The binder covered a mostly helical face of a DUF2383 domain-containing protein from Methylophaga. Leucines, alanines and an isoleucine gave this surface an oily character, broken by asparagines and bordered by charged side chains. Against it lay a 64-residue minibinder. All structures and outcomes here came from a structural model, and none was checked by experiment.

Target sequence: MNDNDFRNIDVMNSENVISKLGDLVALEFNAIETYEAAIERLENLDYRAKMTEFLGEHERHLMQLCDAIIQEGGTPPEGANYKQFLTKGPVVIAGIGGDKAILHAMLLNESLTNKLYESANEEIFPGYIQLMLKQALGDVRHHRVWIESAIEQH

Starting binder: DELAEILDNEENLEGMSVEELEKLMDRALELAEENPGDPDARSAFQKFQRIVFRILRKFFKKKK

Co-folded model of the target and the binder:
Amino acid sequence: MNDNDFRNIDVMNSENVISKLGDLVALEFNAIETYEAAIERLENLDYRAKMTEFLGEHERHLMQLCDAIIQEGGTPPEGANYKQFLTKGPVVIAGIGGDKAILHAMLLNESLTNKLYESANEEIFPGYIQLMLKQALGDVRHHRVWIESAIEQH
Amino acid sequence: DELAEILDNEENLEGMSVEELEKLMDRALELAEENPGDPDARSAFQKFQRIVFRILRKFFKKKK
């Protein structure tokens, strides 16, 4: 028995890991853009504060995904640039549809994140990545639940 | 095939509720998971995702 026999576990190879994590990086970039747009337009201060908290969690997910891609020998998609602007000038406060319509748009955003992280958690990743993806799934499930509750109470 | 027809026209998705889009998303993911080596199944899901975020960008760019 040699050490190479113990490496033959049911874990995706690095190429597949990098590809799957890259899909999540692209998702997180889009989700972050959507959160920034919502925060600029929400009138309710509690909603803005909560969306800002969730934005920070998505930004952490993005950094962790990019770090994992690098550790697996890949290059993160476009998102390695920390200085891409997404700032807008003066924000027009959403009048038509209001905060409830914005919350529905954010629910669509988090439905997509939930499905992708759920799918990713059904795969067998290296242990440190699997733990990272499990924690990220917990975060986006919380986001979805909170947004659903806010829509009902609004 | 039905998924591909729906995705050929972004307007088909613009009228859908979040719940309807979620069900369509489940179908797209299911197809990709059932055919892991099929680039067409993976491409369909990626196209679905791009359209959804395009819809979200349009929503936030609306004028009052």

The binder's helix 4 laid V52, F53, L56, F59 and F60 across the hydrophobic surface. Its helix 3 added L21, M25 and L29, along with salt bridges from E22 to target R144 and from D26 to target K115. Each step edited the current lead, the best design up to that point, and was compared with it.

With E33K, the binder's predicted affinity stayed about where it was. This helix 3 glutamate had hydrogen-bonded to target S119 while sitting near the like charge of target E122. Lysine formed a salt bridge with E122 but gave up the hydrogen bond, so gain and loss may have cancelled. The starting design remained the current lead.

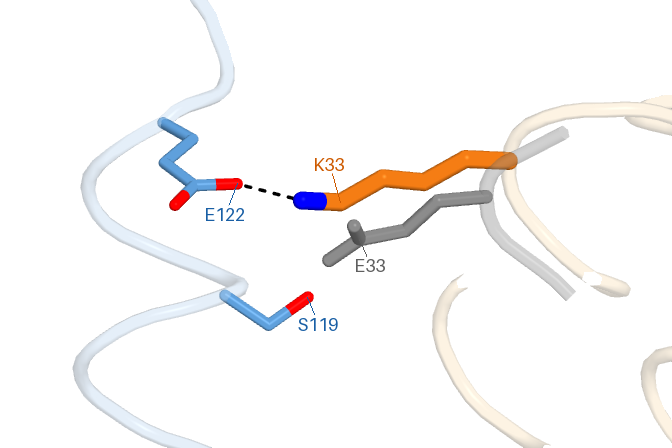
E33K beside target S119 and E122, with the old side chain in gray, the new one in orange and target residues in blue. Throughout, dashed lines are the polar contacts of just the one model drawn; the description keeps to bonds found in a majority of the models.

When D26E went into helix 3, predicted affinity fell sharply. Aspartate had paired with target K115, and the glutamate version could not be placed reliably on the target. Since the charge was unchanged, the extra methylene may have spoiled the geometry. D26 stayed.

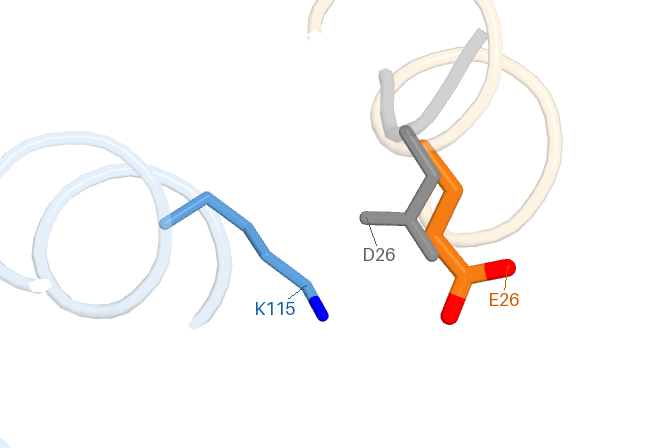
D26E and target K115, with the variant overlaid on the earlier pose.

Introduced together, L24V, D40E and Q46K improved predicted binding. Binder positions 24 and 40 made no consistent target contact before or after. On helix 4, Q46 had only grazed target D23, whereas lysine formed a salt bridge with it. That charge pair is a plausible explanation, though it was never tested alone. All three edits were carried forward.

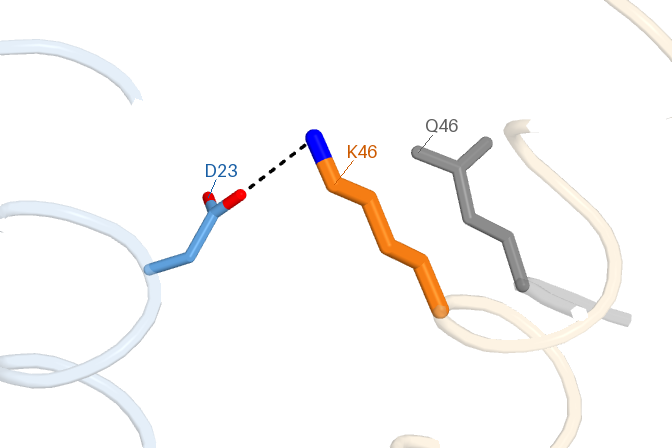
Q46K beside target D23.

With F59Y, modelled affinity fell. Near the end of helix 4, the phenylalanine had rested against target I96, A101, I102 and A105, and tyrosine left the binder's placement uncertain. Those nonpolar side chains offer a hydroxyl no partner, which may have made it costly to bury. The edit was dropped.

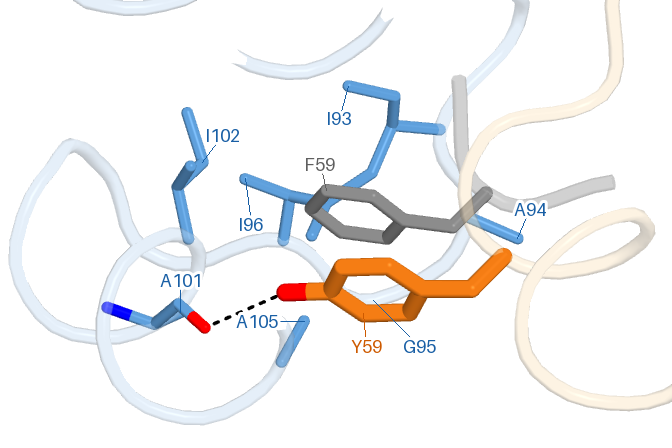
F59Y among target residues including I96, A101, I102 and A105.

Putting F60Y into the binder lowered predicted affinity steeply. F60 had nestled among target T34, A37, A38, R41, I102 and A105, with its backbone hydrogen-bonded to R41. The variant had no dependable bound arrangement. This pocket probably lacked room or a suitable partner for the hydroxyl, and phenylalanine was retained.

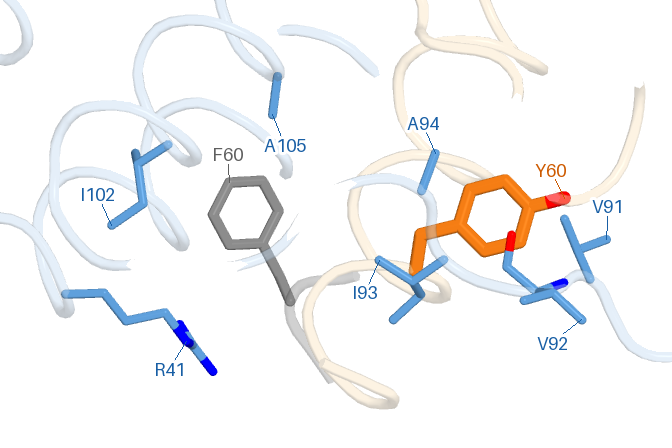
F60Y overlaid on the earlier pose, with target residues including R41, I93, I102 and A105.

Introduced as a set, F53Y, K62A, K63I and K64Q strengthened computed binding. Y53 kept the old ring's contacts with target L27, N30 and L112 and added a hydrogen bond to target N109, so here a hydroxyl had a partner. The binder's terminal lysines had made no lasting contact. In their place, I63 settled against target R41 and I102, A62 brushed target I96, and Q64 lightly met target R41 and I93. Both the hydrogen bond and the extended packing may have helped. This became the current lead.

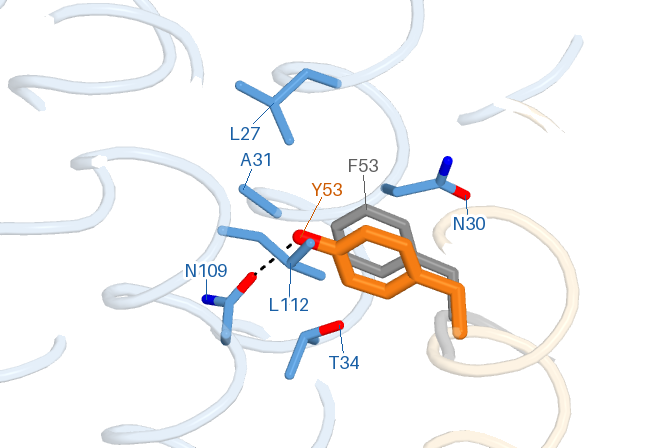
F53Y with target residues including L27, N30, N109 and L112.

With R42E, Q49I and Y53F, all on helix 4, predicted affinity dropped a long way, and the binder shifted on the target. R42 had hydrogen-bonded to target S19 and paired with target D23, while glutamate held neither. I49 leaned on target L112, replacing glutamine's faint contacts with target A26, L27, N30 and L116. F53 reached target A31 but lost the bond to N109. The blame could not be divided among these changes, and none was kept.

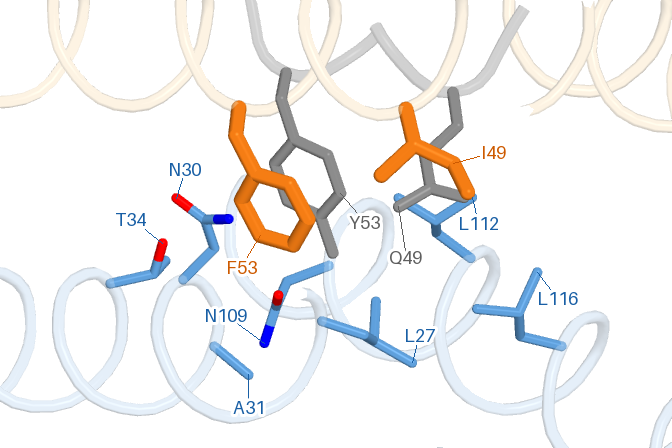
Y53F and Q49I with target residues including L27, N30, N109 and L112.

When L29E went into helix 3, modelled affinity declined. Leucine had lain against target K115, and glutamate kept that contact while adding a salt bridge. Elsewhere, however, binder E22 lost its packing against target S111, and binder R42 lost its hydrogen bond to the backbone of target S19. The new charge pair perhaps failed to repay those losses and the cost of stripping water from a carboxylate. L29 stayed.

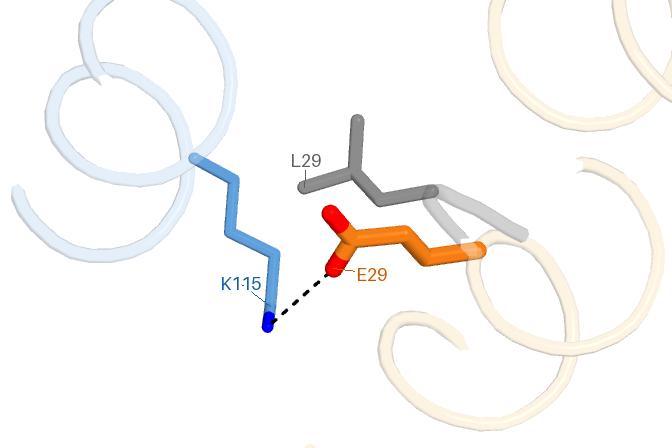
L29E beside target K115.

Made together, Y53H, F60Y and A62M severely impaired predicted binding. They altered the tyrosine bonded to target N109, the ring in the pocket by target R41, and the alanine near target I96. No trustworthy complex emerged. F60Y had already been damaging alone and may have been enough to explain this result. The set was discarded.

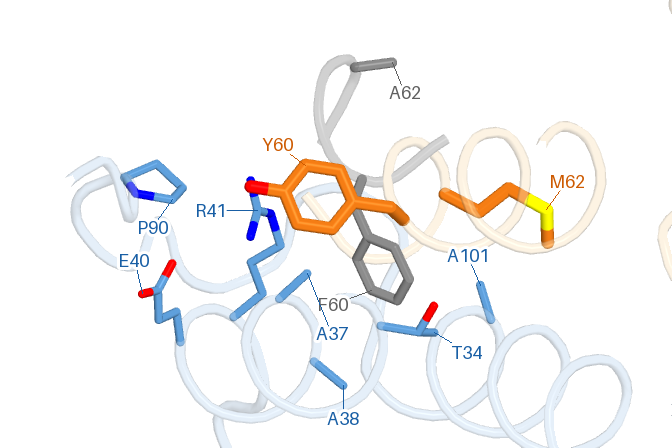
F60Y and A62M overlaid on the earlier pose, with target residues including T34, A37, A38 and R41.

With L21V, M25L, F45M and F59E, expected affinity plunged. L21 had touched target L108, M25 had spanned target S111, L112 and K115, and F45 had covered target L116. The variant's position was too uncertain to show new contacts. Putting a charge where F59 had met target A101, I102 and A105 is one likely culprit, though any of the edits could have contributed. The current lead stood.

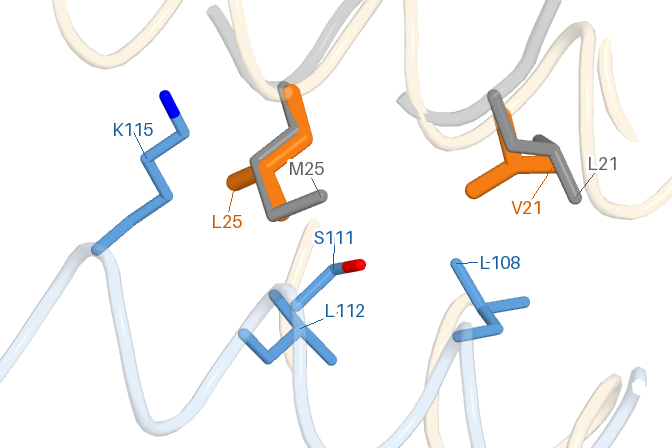
M25L and L21V overlaid on the earlier pose, with target L108, S111, L112 and K115.

When Q49Y, Y53H and Q64L went into the binder, predicted affinity fell heavily. Q49 had skimmed the area around target L27, and Q64 had just reached target R41 and I93. The model could not settle on a placement for the variant. Histidine may have been too short to preserve Y53's bond to target N109, or tyrosine too bulky at binder position 49. All were left behind.

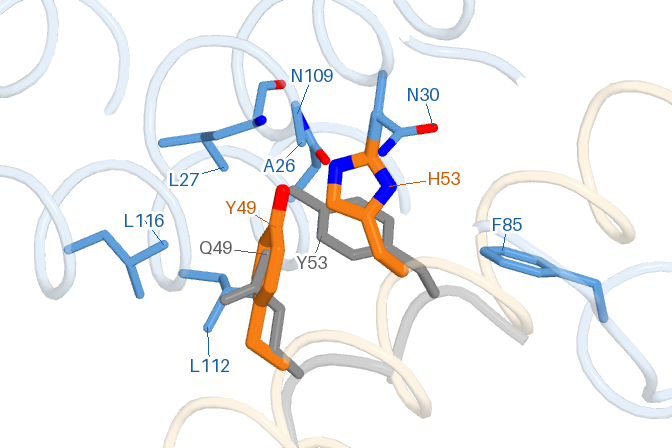
Y53H and Q49Y with target residues including L27, N30, N109 and L112.

Introduced into helix 4, R42Y, F45N and F60V greatly weakened modelled binding. The edits removed the charge that paired with target D23, the ring over target L116 and the ring between target A37 and I102. No reliable structure showed what replaced those contacts. Valine would plausibly underfill the F60 pocket, and asparagine is a poor match for leucine, but the effects were not separated. Nothing was carried forward.

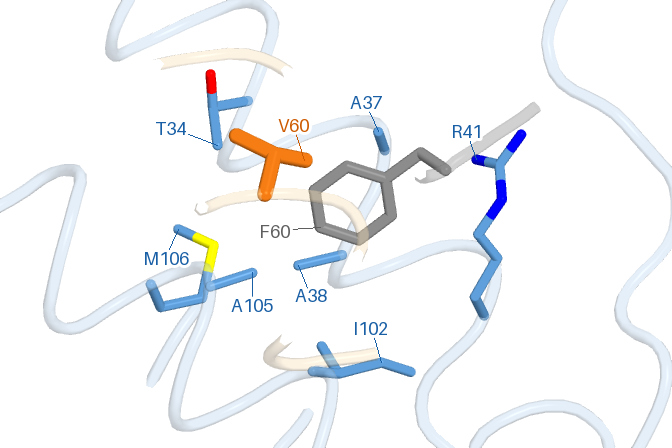
F60V overlaid on the earlier pose, with target residues including T34, A38, R41 and I102.

With L21Q, the binder's computed affinity fell sharply. This helix 3 leucine had rested on target L108, and the glutamine variant found no convincing fit. A polar amide probably suited that oily contact poorly, although it might also have disturbed the binder's own packing. Leucine was kept.

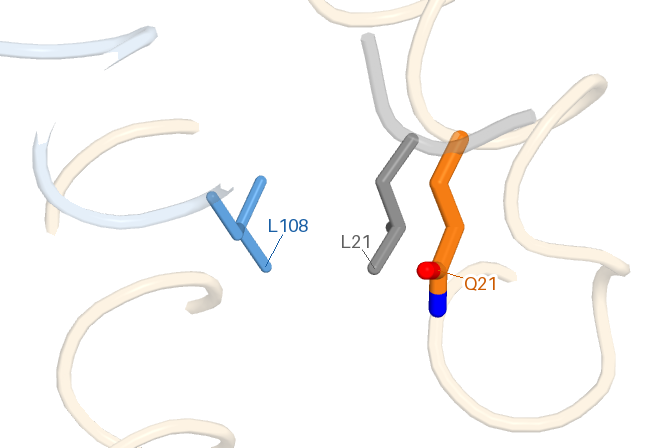
L21Q overlaid on the earlier pose beside target L108.

When M25A went into helix 3, predicted affinity rose. Methionine had lain across target S111, L112 and K115, while alanine only grazed K115. Around it, binder E22 and D26 now packed against K115, and binder Q49 against target L27, although binder R42 lost its links to target S19 and D23. Removing bulk may have let the helices seat more snugly. This design became the current lead.

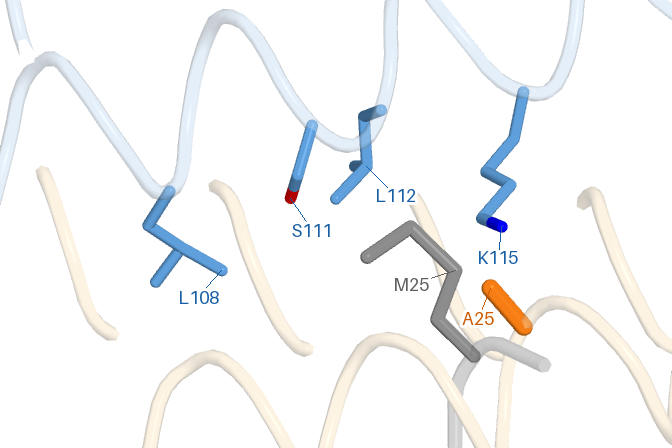
M25A with target L108, S111, L112 and K115.

Introduced alone, Q49I badly impaired predicted binding. Glutamine had by now been resting against target L27 and L112. Isoleucine kept only L112, while binder Y53 gained a contact with target A31. Such modest changes do not explain so large a loss, though a side chain branched close to the backbone may have fitted awkwardly. Q49 remained.

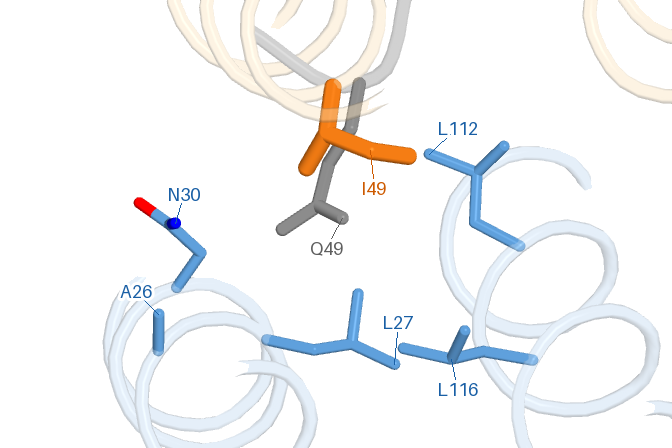
Q49I with target A26, L27, N30, L112 and L116.

With L29E, Q49I, L56W and F59I, modelled affinity dropped steeply, and the binder's location became uncertain. L29E and Q49I had each been unfavorable alone. In addition, tryptophan may have crowded the spot where L56 met target A105, L108 and N109, and isoleucine may have covered less of F59's patch around target I102. The current lead was unchanged.

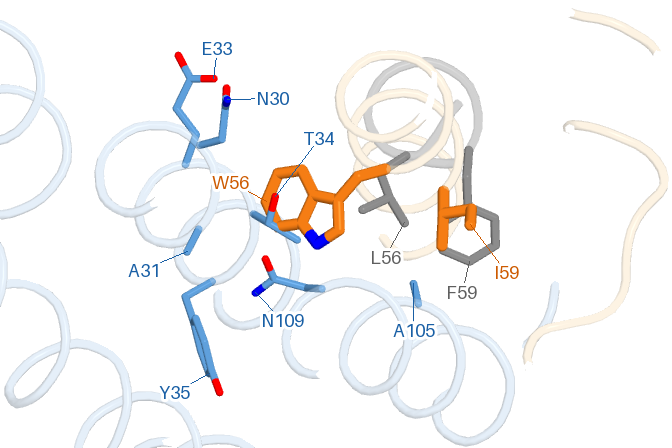
L56W and F59I overlaid on the earlier pose, with target residues including N30, T34, A105 and N109.

When E33K went into the current lead, predicted affinity rose. As in the first step, lysine replaced a repulsion from target E122 with a salt bridge. This time, however, the binder's glutamate had no hydrogen bond to target S119 to surrender, which may be why a once neutral edit now paid off. It was kept.

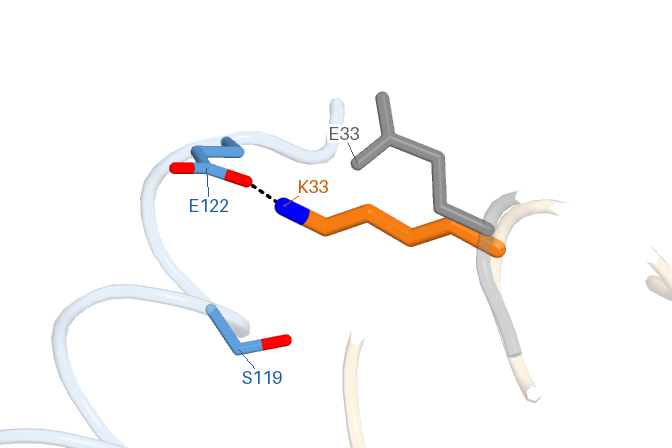
E33K beside target S119 and E122.

Introduced together, F45V, Q49K, L56A and Q64R greatly reduced expected binding strength. Valine and alanine shrank side chains that had covered target L116 and target A105, L108 and N109, respectively. Lysine put a charge where Q49 had met target L27 and L112, and arginine put one where Q64 had met the positive target R41. Any of these could have hurt, and there was no credible complex to distinguish them. The edits were set aside.

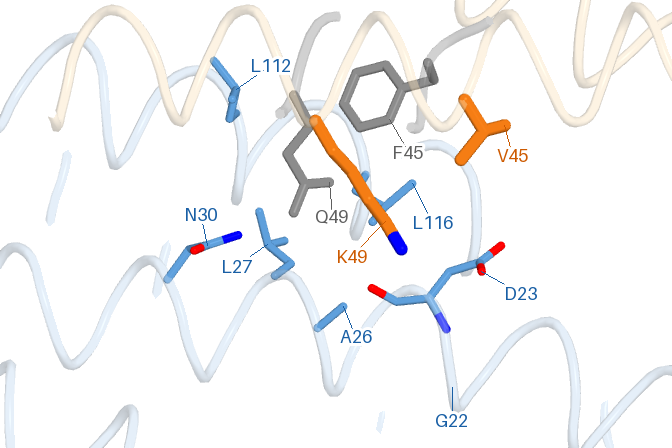
Q49K and F45V overlaid on the earlier pose, with target residues including D23, L27, L112 and L116.

The best design overall carried L24V, M25A, E33K, D40E, Q46K, F53Y, K62A, K63I and K64Q. It was predicted to bind far better than the starting binder, with a confidently modelled interface.

Final binder: DELAEILDNEENLEGMSVEELEKVADRALELAKENPGDPEARSAFKKFQRIVYRILRKFFKAIQ

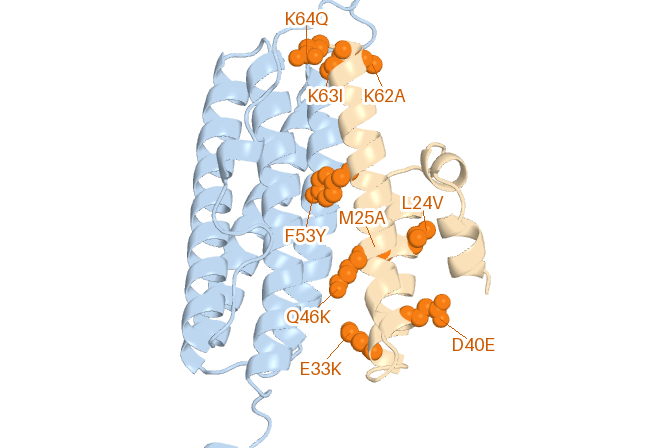
The whole final complex, with the target in pale blue, the binder in pale orange and side chains that differ from the start as orange spheres.

For this target, the predictions favored a closely fitted hydrophobic center: binder L21 on target L108, F45 on target L116, F48 and V52 on target L112, and L56, F59 and F60 around target A105. Phenylalanine was preferred at binder positions 59 and 60, where even an added hydroxyl was penalized. Tyrosine at binder position 53, bonded to target N109, and isoleucine at 63, against target R41 and I102, belonged to a favored set, though neither was tested alone. More hydrophobic bulk was not always welcome, since alanine beat methionine at binder position 25 and glutamine beat isoleucine at 49.

Around that center, the predictions favored complementary charges, pairing binder E22, D26, K33, K46 and R57 with target R144, K115, E122, D23 and E33, respectively. They argued against lengthening binder D26, making L21 polar, or trading L29 for glutamate, even when that trade offered a new salt bridge.